# Side-chain swaps in a minibinder against an XRE family regulator

How does a small helical protein grip a surface crowded with both positive and negative charges? The site on this target, a putative XRE family transcriptional regulator from Streptomycetaceae, mixed arginines, lysine and acidic residues with a few aromatic and aliphatic ones. Burying such charges costs hydration, which a binder has to repay.

Target sequence: MMSETTSEEQEQVSGPAFFGKEVRIWRMRAGMSQRELGERANYGQQYVAKVEAGERLASRSFAKVCDEVFGTPGTFVRLREWASLHGYPAWFLPYVQLERQATGISNFSATFIMGMLQTADYARAVFRAAHPREAVDKLDARVERRMRRREVMEKDSPPLEWCVLHEACLRTEVGGRDVMSAQMAHLLEEAESPHVALQVLPFGAGAPPTPGGFTLLRFDEGPGIVYADTAMAGQVIDTPEEVESTTARFDRLRADALDPQGSLAVIRRVMEEFAQ

Starting binder, 94 residues: MTRDEIQNGALIYIDIAFYAVVEQGLNPEEVEEHLIESTEELLEGASRDDVEAVRNVFLRSYRRAERNARNERLRAFARILRRVVEHLERRLAS

Predicted starting complex, target first:
Amino acid sequence: MMSETTSEEQEQVSGPAFFGKEVRIWRMRAGMSQRELGERANYGQQYVAKVEAGERLASRSFAKVCDEVFGTPGTFVRLREWASLHGYPAWFLPYVQLERQATGISNFSATFIMGMLQTADYARAVFRAAHPREAVDKLDARVERRMRRREVMEKDSPPLEWCVLHEACLRTEVGGRDVMSAQMAHLLEEAESPHVALQVLPFGAGAPPTPGGFTLLRFDEGPGIVYADTAMAGQVIDTPEEVESTTARFDRLRADALDPQGSLAVIRRVMEEFAQ
Amino acid sequence: MTRDEIQNGALIYIDIAFYAVVEQGLNPEEVEEHLIESTEELLEGASRDDVEAVRNVFLRSYRRAERNARNERLRAFARILRRVVEHLERRLAS
């Protein structure tokens, strides 16, 4: 049957099922029984069991208690609201929610420029290449969704964003010369922010410590999160070992990359080359 | 809740509304009602300055959505954001 998924859960689960699975995971990590969590929230054990099984959508007050008990920054309240709408793809919203809560974002861009730094025309070209026969209106939705990721940088207190761009992604002609020239100009504009640091890892630096790009999210409280960002999908990884390993890889990338001023000079040169 | 947490919550609710209307084609009027309700819960006990900070999040999202609305679902999403801005401005005026 479907890729050896367990008989209890499918990879693409309903919103209530996803919420319940997260409650179970966090409850077990806290060493709590269903009865103990229920008592804290003024609910019976069977209520908690039904919520965890996805058979019942949790109340807003239950979700609020979960955040309080688990020490999460409004995660369960937002997941509960998300679950009430039904039909959400489980994999998409967790990363976007985590990204919007991060206080620091460290990214290595290997093949494509980091999504938050993409222009609409660049993003469109990436999505069209991945979905060559997709209807225009669906492609438009993907582009708008990608552009909305930039909104986290427009908050009153935006995260500190540090992006190491492999020279390969700067020189891969996505969308044609005009699109690439505009994309380079956009990177230069973004670098004017005190919240954005851009560095270029040149071809001469040799093999990067990982074959693909990644994003490391940092938070004021709680462990960091690793996300392997692809054009279409990604996976959230929060094991301490992987977070520590990825942090070390990013530190290495920063050390091997050109300094910020030299990096902007490369980006400007590439911009001019595409404009010719 | 801090200013940052409230603004983050607003951005997430906007993401949910986008997915519901643009990607899933759900009824825009129902999504709007849910978005307003969720936003009011987020703002329970919030200061006037924090309400304004959330209004600014919705306003910036609206301006982006309106500028980029290339089809009817994207226009419906932009209209929802506009109505939330109007709702919050009425709250700030009272």
């Amino acid at each position: 049957m479907m890729s050896e998924t367990t008989s209890e859960e499918q990879e693409q689960v309903s919103g209530p099922a996803f919420f319940g699975k997260e409650v179970r995971i966090w409850r077990m990590r806290a060493g709590m029984s269903q009865r103990e969590l229920g008592e804290r929230a003024n609910y019976g054990q069977q209520y908690v069991a039904k919520v965890e099984a996805g058979e019942r959508l949790a109340s807003r007050s239950f979700a609020k208690v979960c955040d309080e008990v688990f020490g999460t920054p409004g995660t369960f309240v937002r997941l509960r609201e998300w679950a009430s709408l039904h039909g959400y793809p489980a994999w998409f919203l967790p990363y976007v929610q985590l990204e919007r809560q991060a206080t620091g974002i460290s990214n290595f861009s290997a093949t494509f420029i980091m999504g938050m730094l993409q222009t609409a025309d660049y993003a469109r070209a990436v999505f069209r290449a991945a979905h060559p026969r997709e209807a225009v209106d669906k492609l438009d939705a993907r582009v708008e969704r990608r552009m909305r990721r930039r909104e986290v940088m427009e908050k009153d207190s935006p995260p500190l964003e540090w992006c190491v761009l492999h020279e390969a992604c700067l020189r891969t002609e996505v969308g044609g010369r005009d699109v690439m020239s505009a994309q380079m100009a956009h990177l230069l504009e973004e670098a004017e922010s005190p919240h954005v640091a851009l560095q270029v890892l040149p071809f001469g630096a040799g093999a990067p410590p990982t074959p693909g790009g990644f994003t490391l999210l940092r938070f004021d409280e709680g462990p960091g999160i690793v996300y392997a960002d692809t054009a279409m999908a990604g996976q959230v990884i929060d094991t301490p070992e992987e977070v520590e390993s990825t942090t070390a890889r990013f530190d290495r990338l920063r050390a091997d990359a050109l300094d910020p001023q030299g990096s902007l000079a490369v980006i400007r040169r590439v911009m001019e080359e595409f404009a010719q | 809740m801090t200013r940052d947490e409230i603004q983050n919550g607003a951005l997430i609710y906007i993401d949910i509304a986008f997915y519901a209307v643009v990607e899933q084609g759900l009824n825009p009027e129902e999504v709007e009602e849910h978005l307003i309700e969720s936003t009011e819960e987020l703002l329970e006990g919030a200061s006037r300055d924090d309400v304004e900070a959330v209004r600014n999040v919705f306003l910036r999202s609206y301006r982006r959505a309106e500028r980029n609305a290339r089809n009817e679902r994207l226009r419906a999403f932009a209209r929802i954001l506009r109505r939330v801005v109007e709702h919050l401005e009425r709250r700030l005026a009272s």

Nothing was measured in a lab; the structures and the effect of every swap came from computational prediction. Each design was built on and compared with the parent, the best binder up to that point. Swaps always refer to binder residues.

## I16A+R70E

With I16A+R70E, predicted binding went down, and the design was dropped. In the parent, helix 1's I16 rested against target W82, L85 and Y88, while loop residue R70 lay by target D140 and R124. Alanine offered less hydrophobic surface, and glutamate reversed a charge, but no reliable pose emerged to show which mattered.

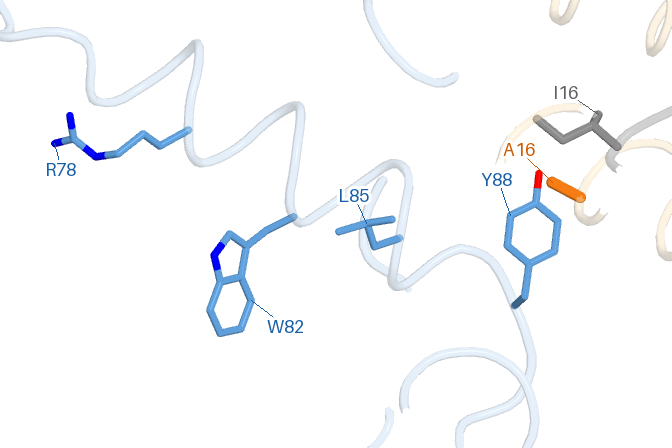
I16A near target R78, W82, L85 and Y88, with the old side chain gray, the new one orange and target residues blue. Only one of the repeated predictions is pictured each time, with dashes for its possible hydrogen bonds; the text goes by what most predictions agree on, which may be fewer bonds.

## D15Q+Y19M

D15Q+Y19M came out as probably looser than the parent and was discarded. On helix 1, D15 had formed salt bridges with target R100 and R148, and Y19 had covered target G87, Y88 and P89, hydrogen-bonding to the G87 backbone. Losing either the charge or the phenolic ring could explain the result; the new pose was uncertain.

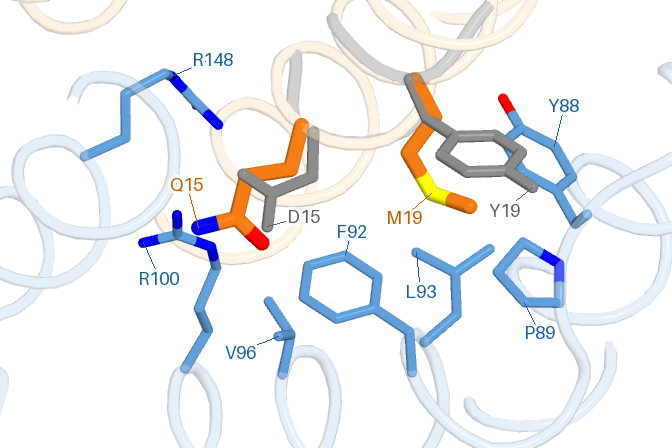
D15Q+Y19M laid onto the parent's pose, near target Y88, P89, F92, R100 and R148.

## D15G+A65V

D15G+A65V probably left the binder holding less tightly, so the parent stayed. Glycine removed the carboxylate between the two target arginines, and it also tends to destabilize helices. Valine enlarged a helix 3 residue that had only grazed target E144. Without a trustworthy pose, neither swap could be singled out.

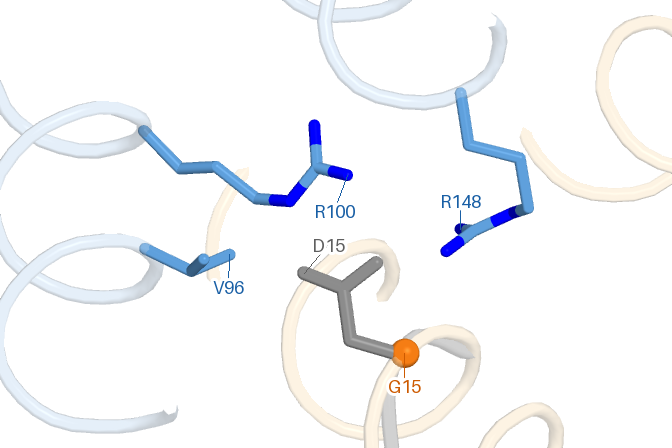
D15G laid onto the parent's pose, near target V96, R100 and R148.

## D4L+E41R

Making D4L+E41R lowered predicted binding, and neither swap was kept. Helix 1's D4 had paired with target K155, and helix 2's E41 with target R60, though it also lay near target E81. Both salt bridges became chemically impossible, a plausible cost, but the design could not be placed with confidence.

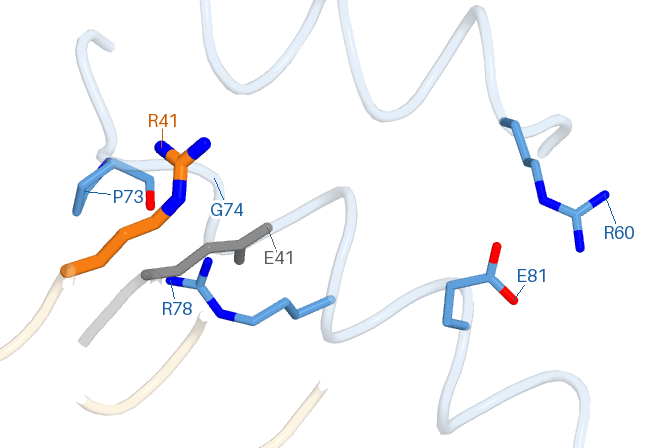
E41R near target R60, R78 and E81.

## D15N+E41K

D15N+E41K was flagged as probably far looser than the parent and rejected. Asparagine kept aspartate's shape without its charge, and lysine reversed the charge facing target R60. Again there was no dependable pose. Every D15 replacement had fared poorly, suggesting that the target arginines wanted an anion, although each came with a second swap.

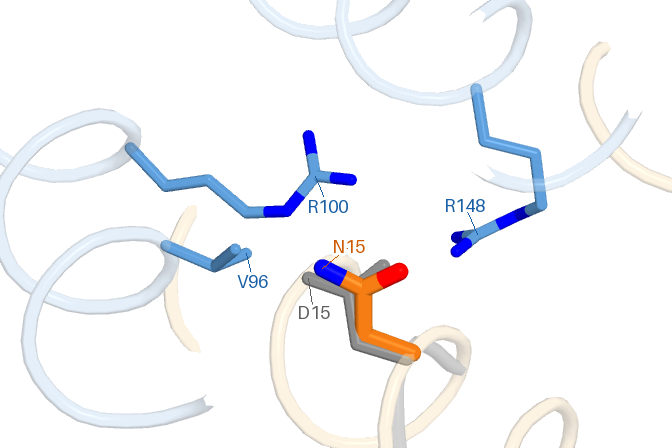
D15N laid onto the parent's pose, near target V96, R100 and R148.

## I14M

I14M probably tightened binding, and it became the parent. Helix 1's I14 had leaned on target R148, whereas methionine only brushed it. Elsewhere, binder S38 gained a hydrogen bond to target W82, R3 and E41 gained packing, and Y13 left target E81. The local contact did not explain the gain; a flexible, unbranched side chain may have let the interface settle differently.

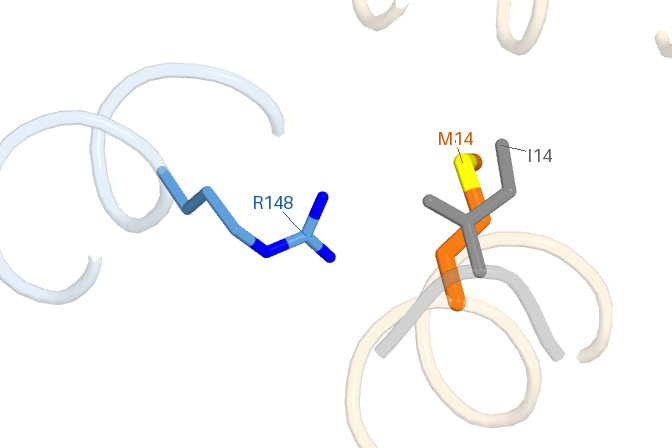
I14M beside target R148.

## N8S

With N8S, predicted binding rose, and the swap was carried forward. In this parent, N8 on helix 1 hydrogen-bonded only to target K155. Serine kept that bond and restored one to the target R100 backbone that the starting binder had made. A compact hydroxyl apparently fitted well between these partners.

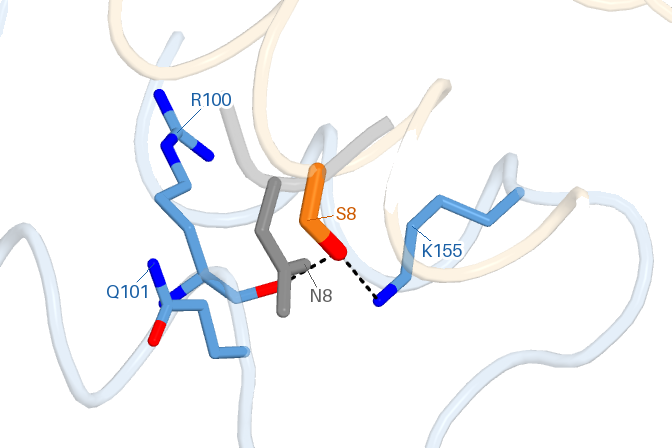
N8S near target R100, Q101 and K155.

## Q7E+Y19V

Q7E+Y19V registered as probably looser and was set aside. On helix 1, Q7 had hydrogen-bonded to both the backbone and side chain of target D156. Glutamate kept only the backbone bond and brought two negative charges together. Valine traded Y19's contacts with target Q12 and P89 for packing against target Y88. Either swap could have been responsible.

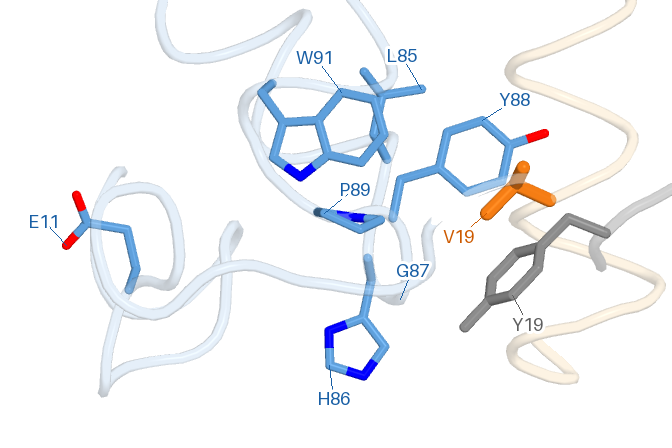
Y19V near target L85, G87, Y88, P89 and W91.

## Q7L+E41D

Q7L+E41D probably left binding much weaker, and the parent stood. Leucine still touched target K155 but lost both hydrogen bonds to target D156. Binder D4 exchanged its K155 salt bridge for bonds to the target backbone. E41 had no consistent contact by then, and aspartate merely skimmed target R78, making position 7 the likelier, though unproven, cause.

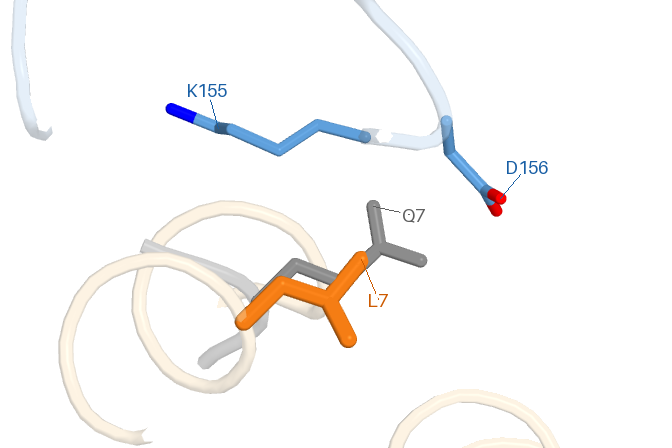
Q7L beside target K155 and D156.

## S38Q+N68L

Making S38Q+N68L raised predicted binding, and both swaps were kept. Helix 2's S38 had hydrogen-bonded to target R78, but glutamine found no lasting partner. On helix 3, N68 had hardly reached target E144, whereas leucine nestled against E144 and M147. Nonpolar packing plausibly helped, but the pose also shifted, and neither swap was tested alone.

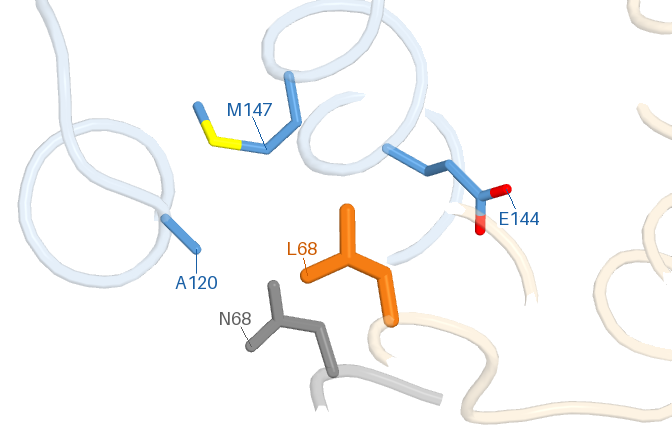
N68L near target A120, E144 and M147.

## H34L+L74Q

H34L+L74Q was called probably tighter and became the parent. Neither residue at position 34, on helix 2, touched the target consistently. On helix 4, L74 had lain against target D140 and E144; glutamine hydrogen-bonded to the D140 backbone and to E144. An amide seemed better suited to this acidic patch, although H34L may have contributed. The pose moved too, adding contacts from binder S8, I16 and S61 to target Q101, W82 and R148, respectively.

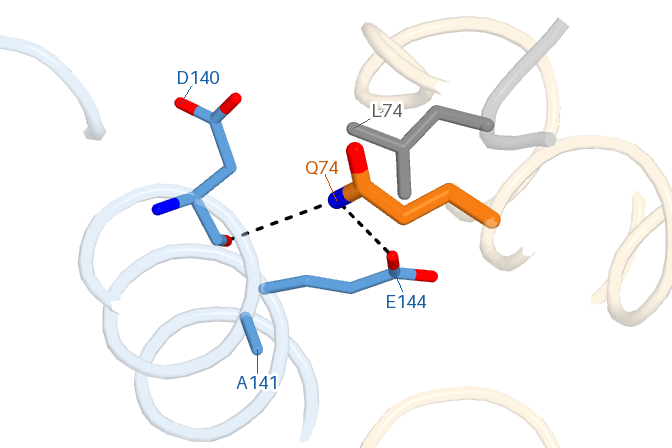
L74Q near target D140, A141 and E144.

## S61A+A65I

S61A+A65I probably weakened binding greatly and was discarded. On helix 3, S61 had hydrogen-bonded to target R148 and E151, which alanine could not do. Isoleucine pressed against target E144 and R148, while binder R64, L68 and F77 each lost a packing contact. The missing hydroxyl, crowding at position 65, or both could have been the cause.

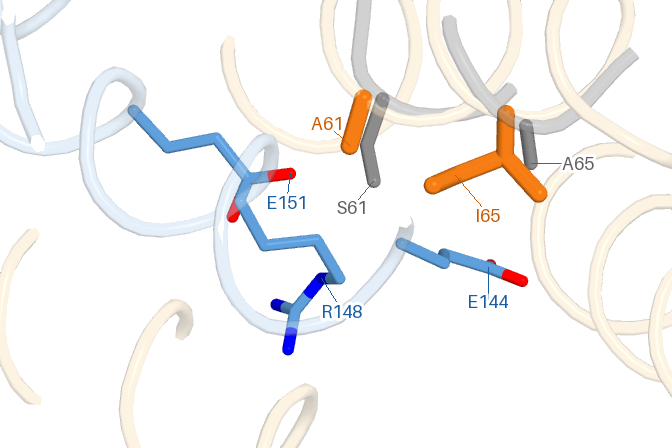
S61A+A65I near target E144, R148 and E151.

## S61Y

With S61Y alone, predicted binding fell sharply, and the parent remained. No credible pose was found. Tyrosine retained a hydroxyl, but at the end of a large ring, presumably unable to sit between target R148 and E151 as serine had. Together with the alanine design, this suggested a position needing both small size and polarity.

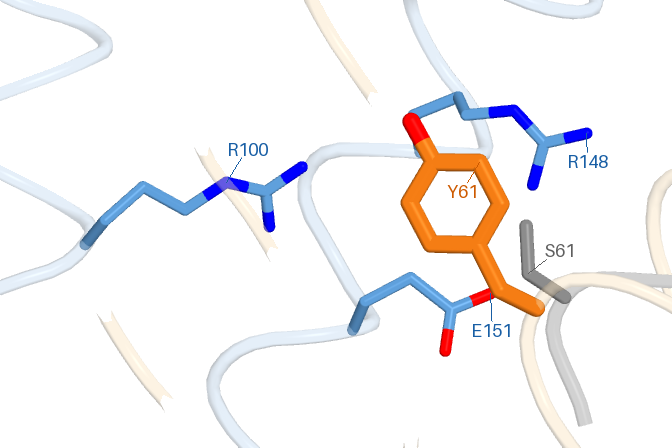
S61Y near target R100, R148 and E151.

## Q7D

Q7D was marked as probably far looser and was not kept. Aspartate still touched target K155, but it lost both of glutamine's hydrogen bonds to target D156 and placed a like charge beside it. Binder S8, S61 and F77 also lost contacts. Like glutamate and leucine, aspartate lacked the amide donor that this spot appeared to need.

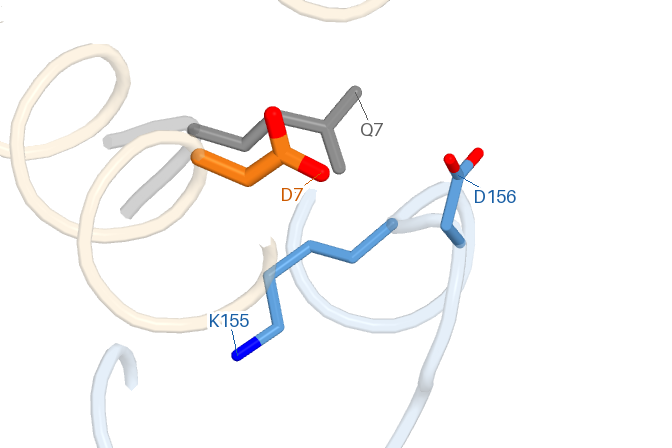
Q7D beside target K155 and D156.

## The final binder and what the target wants

The best design carried N8S+I14M+H34L+S38Q+N68L+L74Q. It was predicted to bind far better than the starting binder, with a confidently modelled interface.

Final sequence: MTRDEIQSGALIYMDIAFYAVVEQGLNPEEVEELLIEQTEELLEGASRDDVEAVRNVFLRSYRRAERLARNERQRAFARILRRVVEHLERRLAS

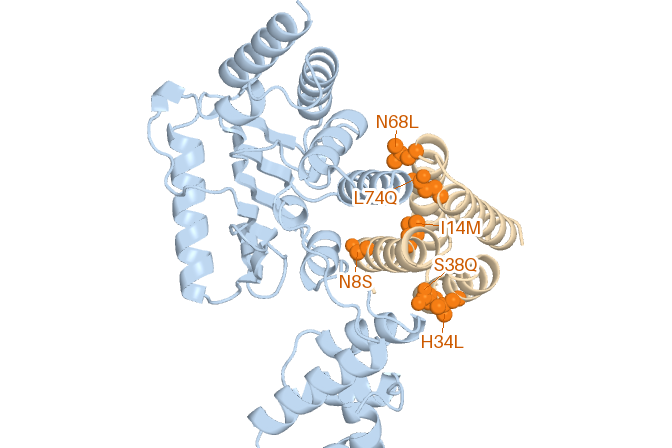
The final complex, with the target pale blue, the binder pale orange and side chains that differ from the start as orange spheres.

The predictions favored an interface led by helix 1 and supported by helices 3 and 4. Single swaps gave the clearest guidance: glutamine at binder position 7 for target D156, serine at 8 for target R100 and K155, methionine over isoleucine at 14, and a small residue such as serine at 61 for target R148 and E151.

Paired swaps suggested, less firmly, an acid at 15 for target R100 and R148, a sizeable hydrophobe at 16, tyrosine at 19, leucine at 68 against target M147, and an amide at 74 by target D140 and E144. The final model also held salt bridges from binder R3, D4, E23 and R64, and packing from L11, I12, F18, V22 and F77, of which only D4 was ever swapped.

The predictions argued against an acid at 7 and a bulky ring at 61, and more tentatively against neutralizing 15, enlarging 65 or replacing E41.